The target is a protein from Actinomycetota with a putative pyridoxamine 5'-phosphate oxidase domain: MGIAPLSIPVEPHDIGQQLHDRPFSYLITVCDGRSHVVALVPEVDGAVLRFVSTGKTSRRDVEANPFVTVVWPPSETSEYSLIADGRATVNGEGLSIVVGRAVLHRPA

The starting binder was a 123-residue nanobody, numbered sequentially along its chain: QVQLVESGGGLAKPGGSLRLSCVATGTTFGENILGWYRQAPGKDRELVAEIFPPGTTVYADSVKGRFTISRDDAKNAVYLQMSDLKSEDTAVYYCNIFIMYYDGGRLSGDDYWGQGTRVTVSS

Computed backbone of the complex, before any changes:
């Protein structure tokens, strides 16, 4: 039966191709089992995401736990969110993230 | 087996320059994150510089404008050009590669380190 796939892999270097109709993302960082979520717009260069500025909590979380997730919500033209998992480094007042995996994911 | 060998450390005067080199065997640099860290006596190890493929760089604030990280994939080498050296740059410098992998569907990774090369900046 041809139900639309729940998840569709996206090559990390191709993330930018998915973003023309997604105006913002949620950046998710975690420290000591507690998540912190902020809405921000990253710059994208291949598989690298750059948040030029973040709050101090996001940077502190990354210093303790560098694994992060970035989610772009569904758009007017797609029921799929774009979800990227990556490893972050604090870079100035923000973060640089190398994406290890990305998927388009829809509600089950 | 991944091995990293640093070279280029030594004694320098304030205002001087050194170039650190790190050569890897047992892996290629490819899509991995390469970096230089340092540890001064009595202090925690700190990031100095990282280079992400295809060439994005990150620097600690204390070294911006003075140090440059670069890579040469053909030689499997990463470099740190250190200029305008200051006494506070005195430390053991470590080459690093971070290799990402998936374990049970979860993104993870391992750091690999060289044995370090000592840099001393003194009058």
């Amino acid at each position: 039966m041809g139900i639309a796939p729940l998840s569709i892999p996206v090559e990390p270097h191709d993330i930018g191709q998915q973003l023309h109709d997604r105006p913002f993302s949620y950046l998710i960082t975690v420290c000591d089992g507690r998540s912190h979520v902020v809405a921000l717009v990253p710059e994208v260069d291949g598989a690298v995401l750059r948040f030029v500025s973040t709050g101090k909590t996001s940077r502190r979380d990354v210093e303790a736990n560098p694994f992060v997730t970035v989610v772009w919500p569904p758009s007017e033209t797609s029921e799929y969110s774009l979800i990227a998992d990556g490893r972050a480094t604090v870079n100035g007042e923000g973060l640089s993230i190398v994406v290890g995996r990305a998927v388009l994911h829809r509600p089950a | 087996q991944v091995q990293l060998v640093e070279s280029g450390g030594g004694l320098a005067k304030p205002g001087g320059s050194l170039r650190l080199s790190c050569v890897a065997t047992g892996t290629t640099f490819g899509e991995n994150i390469l970096g230089w860290y340092r540890q001064a006596p009595g202090k925690d190890r700190e990031l100095v510089a990282e280079i992400f493929p295809p060439g994005t760089t990150v620097y600690a604030d204390s070294v911006k404008g003075r140090f440059t990280i670069s890579r040469d994939d053909a030689k499997n080498a990463v470099y740190l050009q250190m200029s305008d050296l200051k006494s506070e740059d005195t430390a053991v410098y470590y080459c690093n590669i971070f290799i990402m992998y998936y374990d049970g569907g979860r993104l993870s990774g391992d750091d690999y380190w060289g044995q370090g090369t000592r840099v001393t900046v003194s009058s």

The site lay mostly on the target's strands. Target Val48 and Val98 offered hydrophobic surface to the binder's CDR2 loop, Phe67 met CDR3, and Arg87 formed a salt bridge with binder Glu50.

All structures and outcomes here are computed predictions, untested by experiment. Each design mutated the running best and replaced it only if predicted binding improved.

## Design 1: Thr56Val

Binder Thr56, in CDR2, grazed target Val48. With Thr56Val, predicted binding improved, giving a new running best. Valine lightly touched target His13 and Val48, and binder framework residues Tyr37 and Leu47 settled against target Thr89, with Leu47 also reaching Asn91. Binder Met100 left target Gly100. Swapping a hydroxyl for a methyl probably suited the hydrophobic neighbor, though the wider shifts may also have mattered.

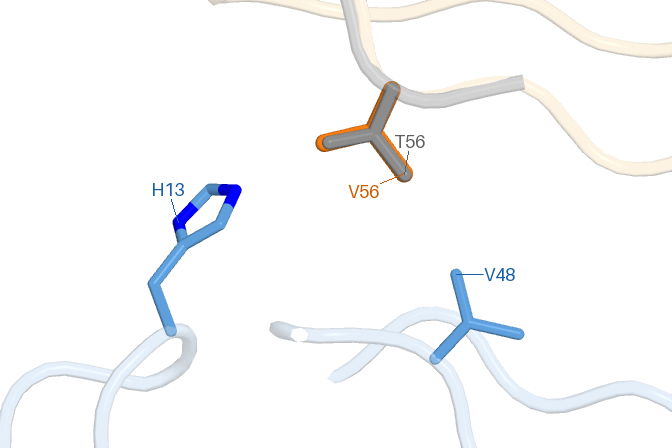
Thr56Val near target His13 and Val48, with the old binder laid onto the new pose (old side chain gray, new orange, target blue). The close-ups each come from a single predicted structure, whose polar contacts are dashed; the discussion ignores those that don't recur across predictions.

## Design 2: Tyr102Leu + Ser108Val

In CDR3, Tyr102 lay against target Arg101 and hydrogen-bonded to the target backbone at Gly100, while Ser108 brushed target Phe67. Predicted affinity fell sharply after Tyr102Leu + Ser108Val, and no reliable complex emerged. Leucine lacks tyrosine's ring and hydroxyl, a plausible cause, although both positions changed together.

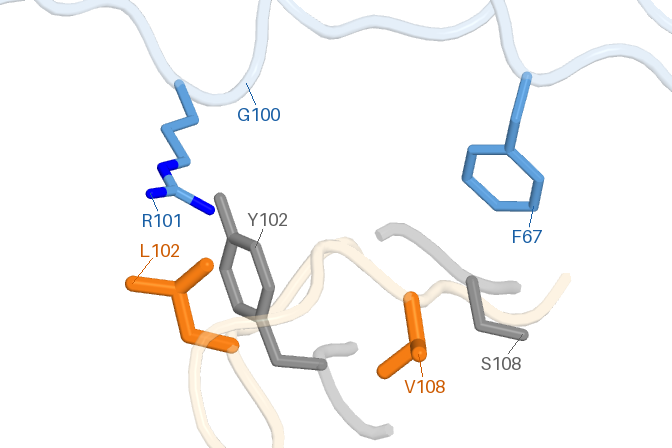
Tyr102Leu + Ser108Val with target Phe67, Gly100 and Arg101.

## Design 3: Glu50Arg + Leu107Phe

Binder Glu50 paired with target Arg87, and Leu107 rested on target Phe67 and Gly86. The calculation strongly disfavored Glu50Arg + Leu107Phe, leaving the binding mode uncertain. The charge reversal probably turned attraction into repulsion, and the bulkier ring may have added crowding.

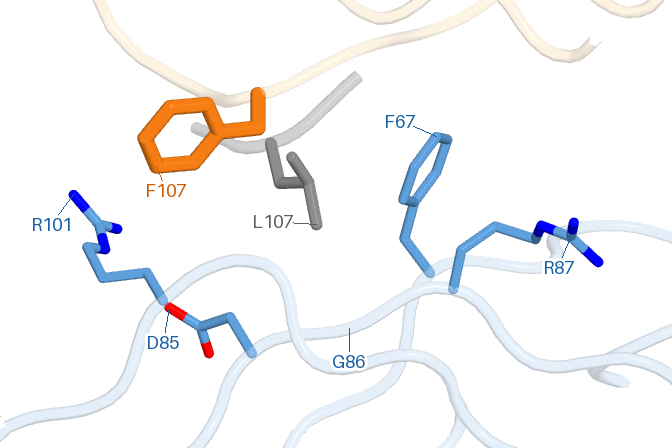
Leu107Phe laid onto the earlier pose, near target Phe67, Gly86 and Arg87.

## Design 4: Val58Ile + Ser108Gly

Binder Val58 sat against target Val48, and Ser108 skimmed target Phe67. Val58Ile + Ser108Gly outperformed the running best in silico and replaced it. Isoleucine kept the Val48 contact and also reached target Ser96, while glycine still only skimmed Phe67. An extra carbon may have filled space at 58, but the gain belongs to the pair.

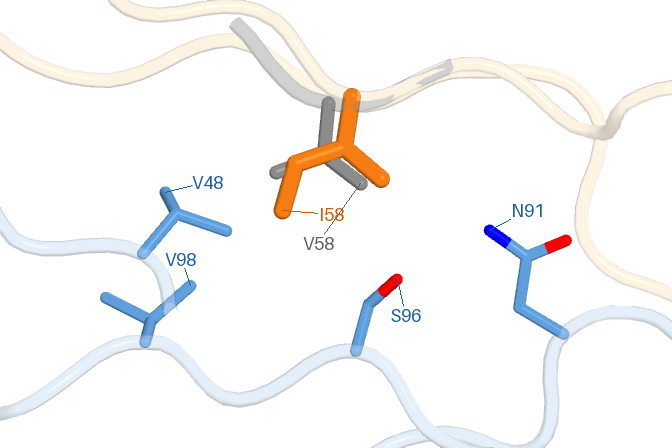
Val58Ile with target Val48, Asn91, Ser96 and Val98.

## Design 5: Phe52Leu + Pro53Ser

In CDR2, Phe52 covered target Ala47, Val48 and Val98, while Pro53 had no lasting contact. Predicted affinity rose with Phe52Leu + Pro53Ser, and both were carried forward. Leucine retained only target Val98, and serine stayed clear of the target. These contacts do not explain the gain, though removing proline might have relaxed the loop.

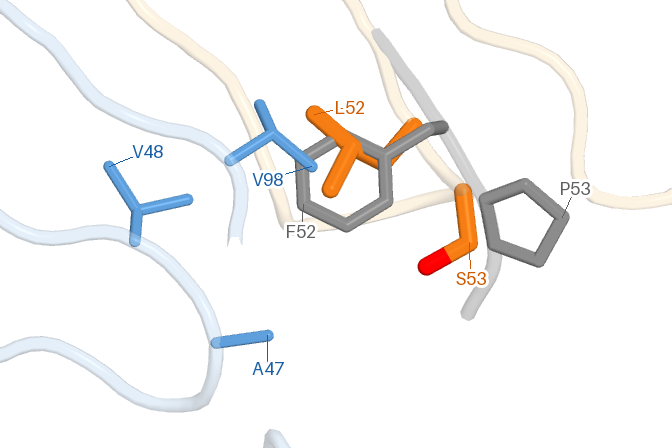
Phe52Leu + Pro53Ser with target Ala47, Val48 and Val98.

## Design 6: Tyr59Leu + Gly109Ile

Binder Tyr59 made a backbone hydrogen bond to target Asn91, and Gly109 grazed target Phe67. Tyr59Leu + Gly109Ile was predicted to impair binding severely. Yet the backbone bond survived, isoleucine lay against target Phe67 and Arg87, and binder Tyr37 gained a hydrogen bond to Arg87. The cost is not evident in the contacts; perhaps CDR3 needed glycine's flexibility.

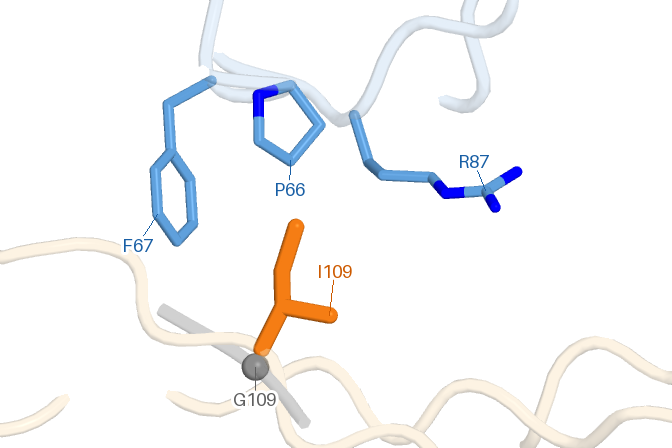
Gly109Ile with target Pro66, Phe67 and Arg87.

## Design 7: Phe98Gly + Gly104Ser

The ring of CDR3's Phe98 lay against target Phe67 and Arg87, whereas Gly104 had no consistent partner. Phe98Gly + Gly104Ser reduced predicted binding. Gly98 only brushed Arg87, serine found no partner, and binder Leu52 slipped off target Val98. Binder Met100 moved against Arg87, perhaps partly compensating for the missing ring.

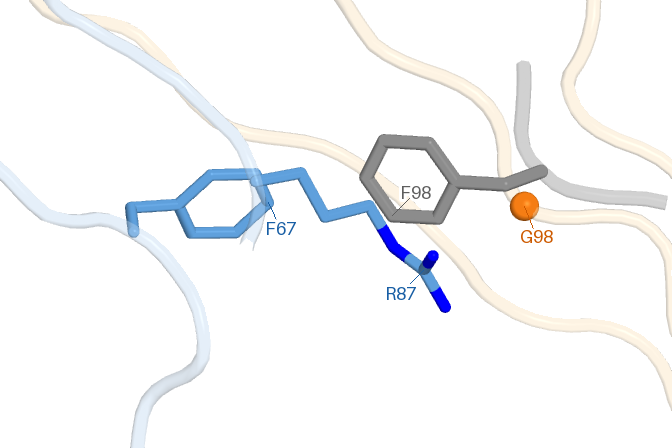
Phe98Gly with target Phe67 and Arg87.

## Design 8: Gly108Val

Binder Gly108 made a glancing contact with target Phe67. Gly108Val left predicted binding essentially unchanged, so glycine stayed. Valine touched Phe67 just as lightly, with small gains and losses elsewhere. This peripheral position seems tolerant, which points to Tyr102Leu as the likelier problem in Design 2.

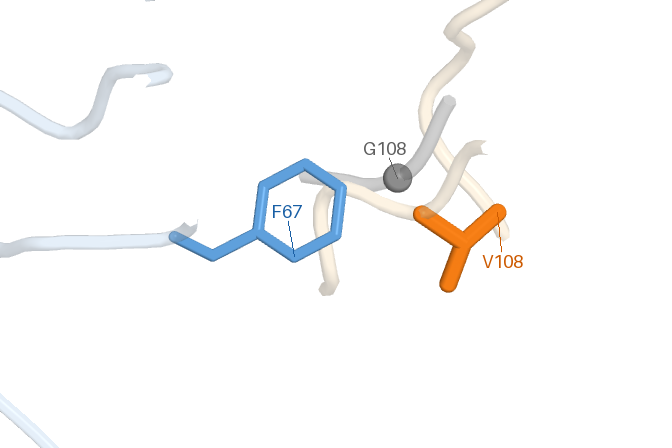
Gly108Val beside target Phe67.

## Design 9: Ile58Leu

Binder Ile58 nestled against target Val48 and Ser96. Its isomer, introduced by Ile58Leu, underperformed in silico. Leucine touched the same two residues, so the difference was probably one of shape: isoleucine branches closer to the backbone and may fit more snugly.

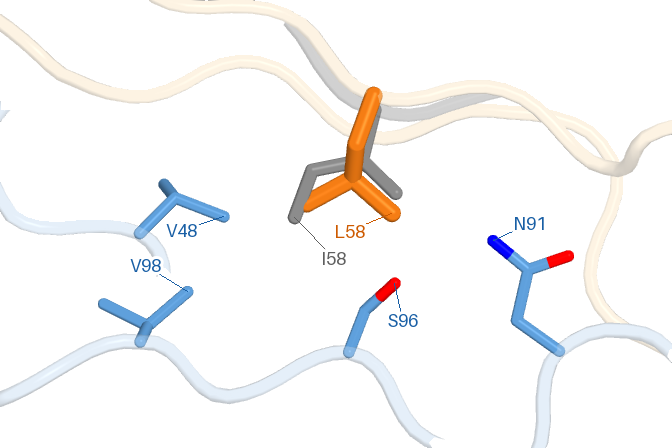
Ile58Leu with target Val48, Asn91, Ser96 and Val98.

## Design 10: Leu52Asp + Leu107Ile

Binder Leu52 met target Val98, while Leu107 spanned target Phe67, Asp85 and Gly86. Leu52Asp + Leu107Ile greatly reduced predicted binding, and the nanobody could not be placed reliably. A charge beside hydrophobic Val98 is likely costly, and altered branching at 107 may have contributed.

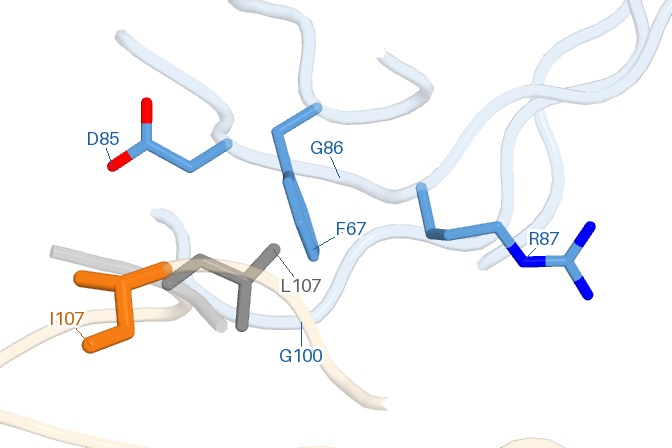
Leu107Ile laid onto the earlier pose, near target Phe67, Asp85 and Gly86.

## Design 11: Tyr102Lys + Gly109Ile

Binder Tyr102 leaned on target Arg101, and Gly109 sat at the edge of target Phe67. With Tyr102Lys + Gly109Ile, predicted affinity dropped steeply and no dependable pose remained. Lysine would bring a positive charge toward arginine, but Gly109Ile, shared with Design 6, is also a suspect.

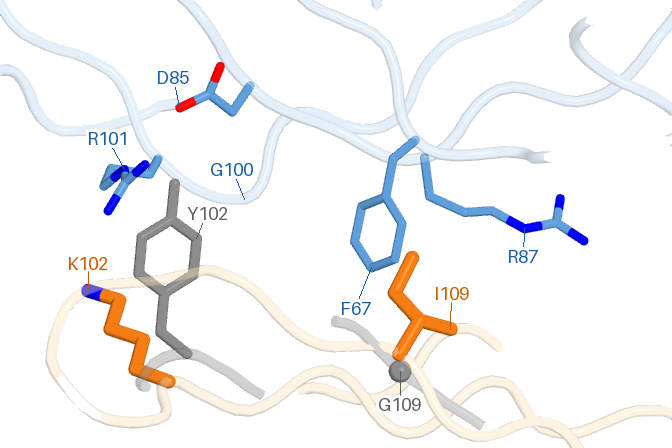
Tyr102Lys + Gly109Ile with target Phe67, Arg87 and Arg101.

## Design 12: Phe98Pro

Binder Phe98 bridged target Phe67 and Arg87. On its own, Phe98Pro was heavily disfavored by the calculation. Proline held Arg87 but lost Phe67, and binder Leu52 and Leu107 lost target Val98 and Asp85, respectively. The missing ring probably mattered, and proline may also have distorted the backbone, which would explain a larger loss than with glycine.

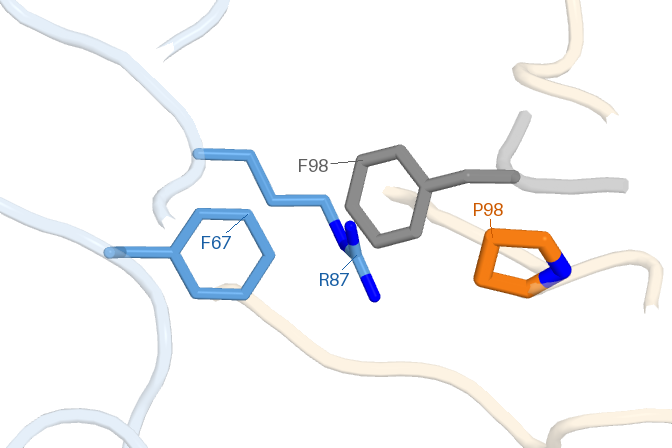
Phe98Pro with target Phe67 and Arg87.

## Design 13: Thr28Ile + Asp111Glu

Neither Thr28 in CDR1 nor Asp111 in CDR3 touched the target consistently. Thr28Ile + Asp111Glu was predicted to improve binding and became the running best. Ile28 stayed off the interface, but Glu111 formed a second salt bridge to target Arg87. Binder Phe98 gained target Pro66, while Leu52 loosened from target Val98 and Leu107 left target Asp85. Glutamate's longer reach is the likeliest explanation, though it was not tried alone.

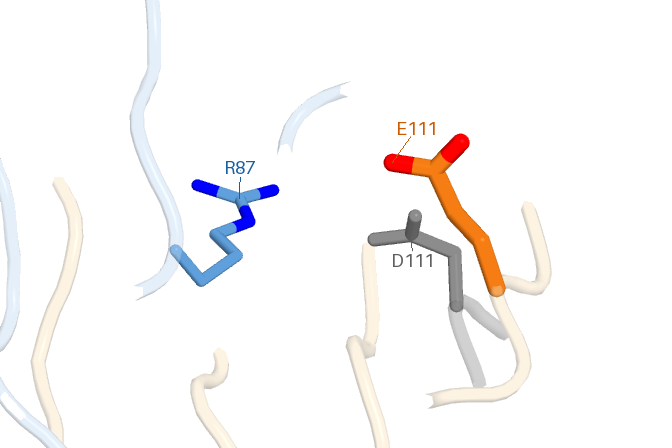
Asp111Glu beside target Arg87.

## Design 14: Glu50Gln + Phe98Thr

Binder Glu50 held a salt bridge to target Arg87, and Phe98 contacted target Pro66, Phe67 and Arg87. Predicted binding was much reduced by Glu50Gln + Phe98Thr. Neutral glutamine hydrogen-bonded to target Thr89 instead, binder Tyr37 lost its own bond to that residue, and Thr98 kept only Arg87. Losing the charge and the ring may both have hurt.

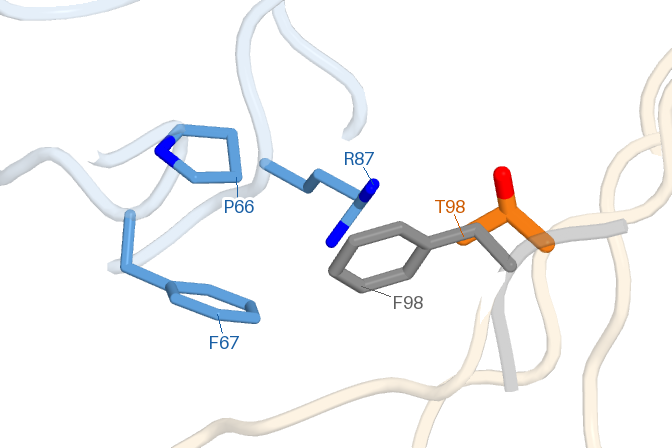
Phe98Thr with target Pro66, Phe67 and Arg87.

## Design 15: Phe98Leu + Leu107Tyr

Binder Phe98 and Leu107 shared target Phe67, with the former also on Pro66 and Arg87 and the latter on Gly86. Phe98Leu + Leu107Tyr underperformed by a wide margin in silico. Leu98 retained only Arg87. Tyr107 additionally reached target Gly100, but binder Tyr102 lost its hydrogen bond to the backbone of target Arg101. A ring at 107 apparently could not replace one at 98.

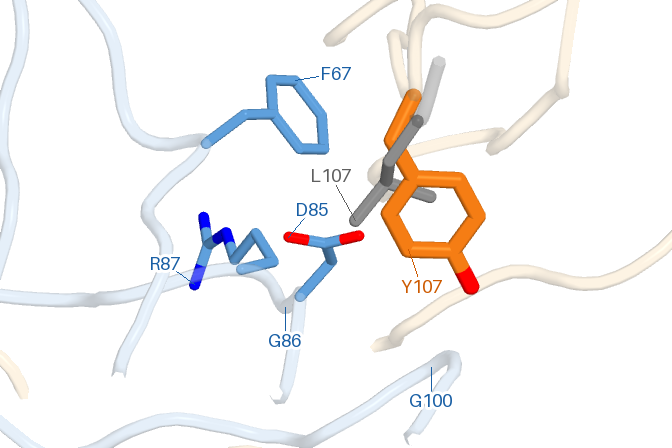
Leu107Tyr with target Phe67, Gly86 and Gly100.

## Design 16: Ile33Lys + Glu111Gly

CDR1's Ile33 rested on target Val98, and binder Glu111 paired with target Arg87. Ile33Lys + Glu111Gly sent predicted affinity sharply down, with no trustworthy arrangement of the complex. The pair put a charge at a hydrophobic contact and removed a salt-bridging acid; either could be responsible.

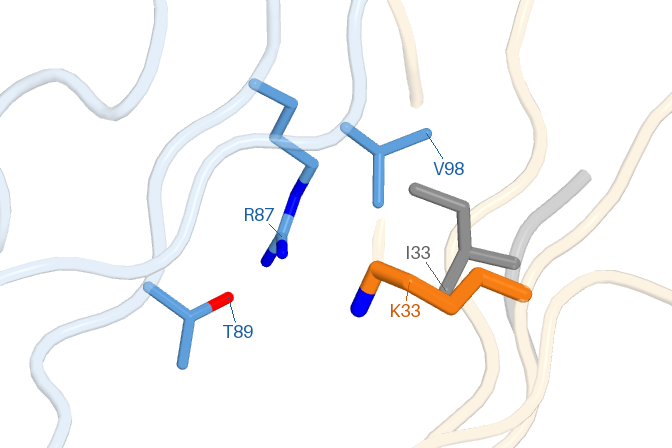
Ile33Lys with target Arg87, Thr89 and Val98.

## Design 17: Phe98Leu + Tyr102Asn

Binder Phe98 lay across target Pro66, Phe67 and Arg87, while Tyr102 lay along target Arg101 and hydrogen-bonded to its backbone. The calculation strongly disfavored Phe98Leu + Tyr102Asn. Leucine lost Pro66, and asparagine only grazed Arg101. New contacts elsewhere, including binder Leu52 on target Val98, did not compensate. Flat rings can stack against arginine, which smaller side chains probably cannot match.

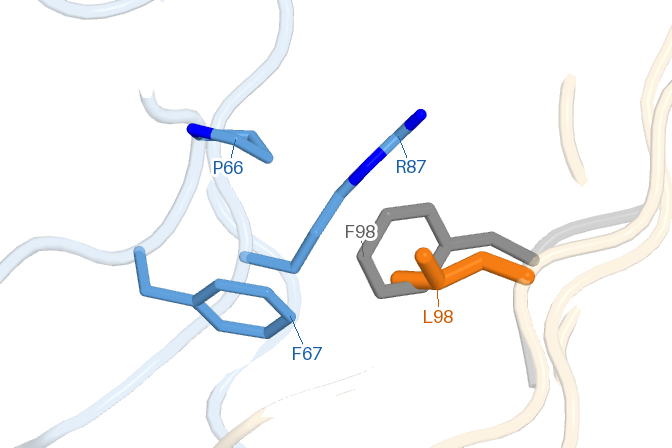
Phe98Leu with target Pro66, Phe67 and Arg87.

## Design 18: Leu52Asp + Gly109Met

Binder Leu52 and Gly109 lightly touched target Val98 and Phe67, respectively. Leu52Asp + Gly109Met was predicted to impair binding greatly, and the pose became uncertain. Even a loose contact may leave too little room for a solvated charge or a long side chain, though the two effects cannot be separated.

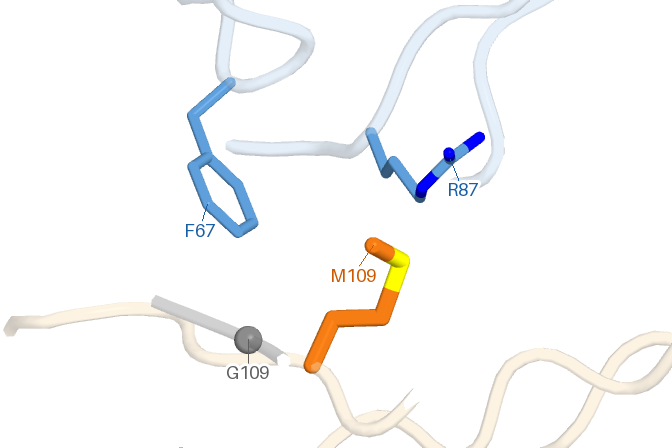
Gly109Met with target Phe67 and Arg87.

## Design 19: Ile58Phe

Binder Ile58 fitted against target Val48 and Ser96. Predicted affinity fell steeply with Ile58Phe, and no convincing complex was found. The ring was probably too bulky for a spot that accommodated valine and isoleucine.

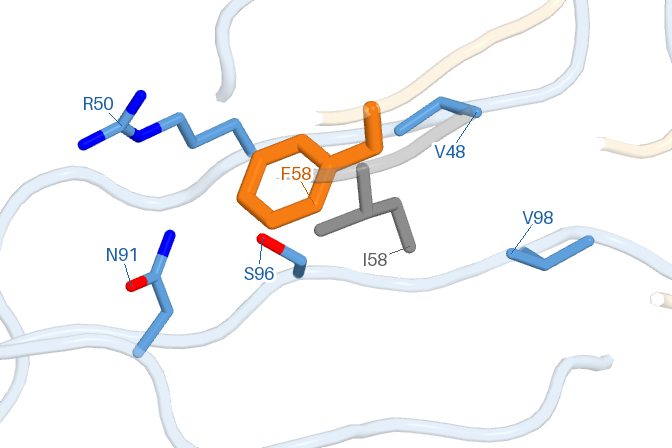
Ile58Phe with target Val48, Arg50, Asn91, Ser96 and Val98.

## What this target wants

Design 13 was the best overall, with predicted binding far above the start and a confidently modelled interface. It carried Thr28Ile + Phe52Leu + Pro53Ser + Thr56Val + Val58Ile + Ser108Gly + Asp111Glu.

Its sequence: QVQLVESGGGLAKPGGSLRLSCVATGTIFGENILGWYRQAPGKDRELVAEILSPGVTIYADSVKGRFTISRDDAKNAVYLQMSDLKSEDTAVYYCNIFIMYYDGGRLGGDEYWGQGTRVTVSS

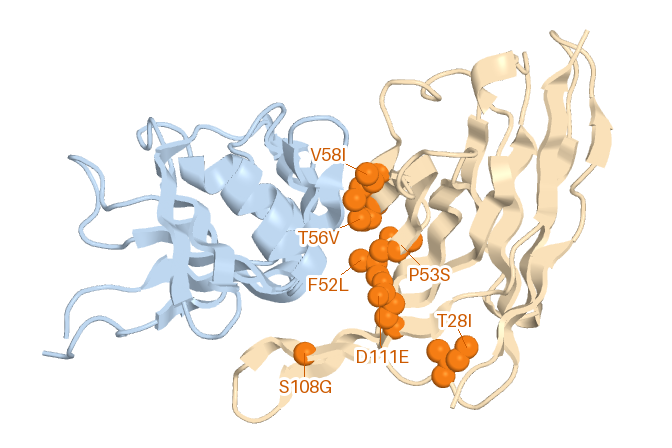
The final complex, with the target pale blue, the binder pale orange and the side chains that differ from the start as orange spheres.

The predictions favor surrounding target Arg87 with glutamates at binder positions 50 and 111 and a phenylalanine at 98, whose ring also covers target Pro66 and Phe67. Binder Tyr102 suits target Arg101, and Leu107 suits target Phe67 and Gly86. Around target Val48, Ser96 and Val98, they favor modest aliphatic side chains: Ile33, Leu52, Val56 and especially Ile58.

The modelled interface also used framework residues, never mutated here: Tyr37 hydrogen-bonded to target Thr89, Leu47 lay against target Thr89 and Asn91, and Asp61 paired with target Arg50. The backbone of CDR2's Tyr59 bonded to target Asn91.

The clearest things to avoid are leucine or phenylalanine at binder position 58 and proline at 98, each disfavored on its own. Evidence from paired mutations also argues against charges at 33 or 52, losing either acid or either ring, replacing Leu107, and enlarging Gly109.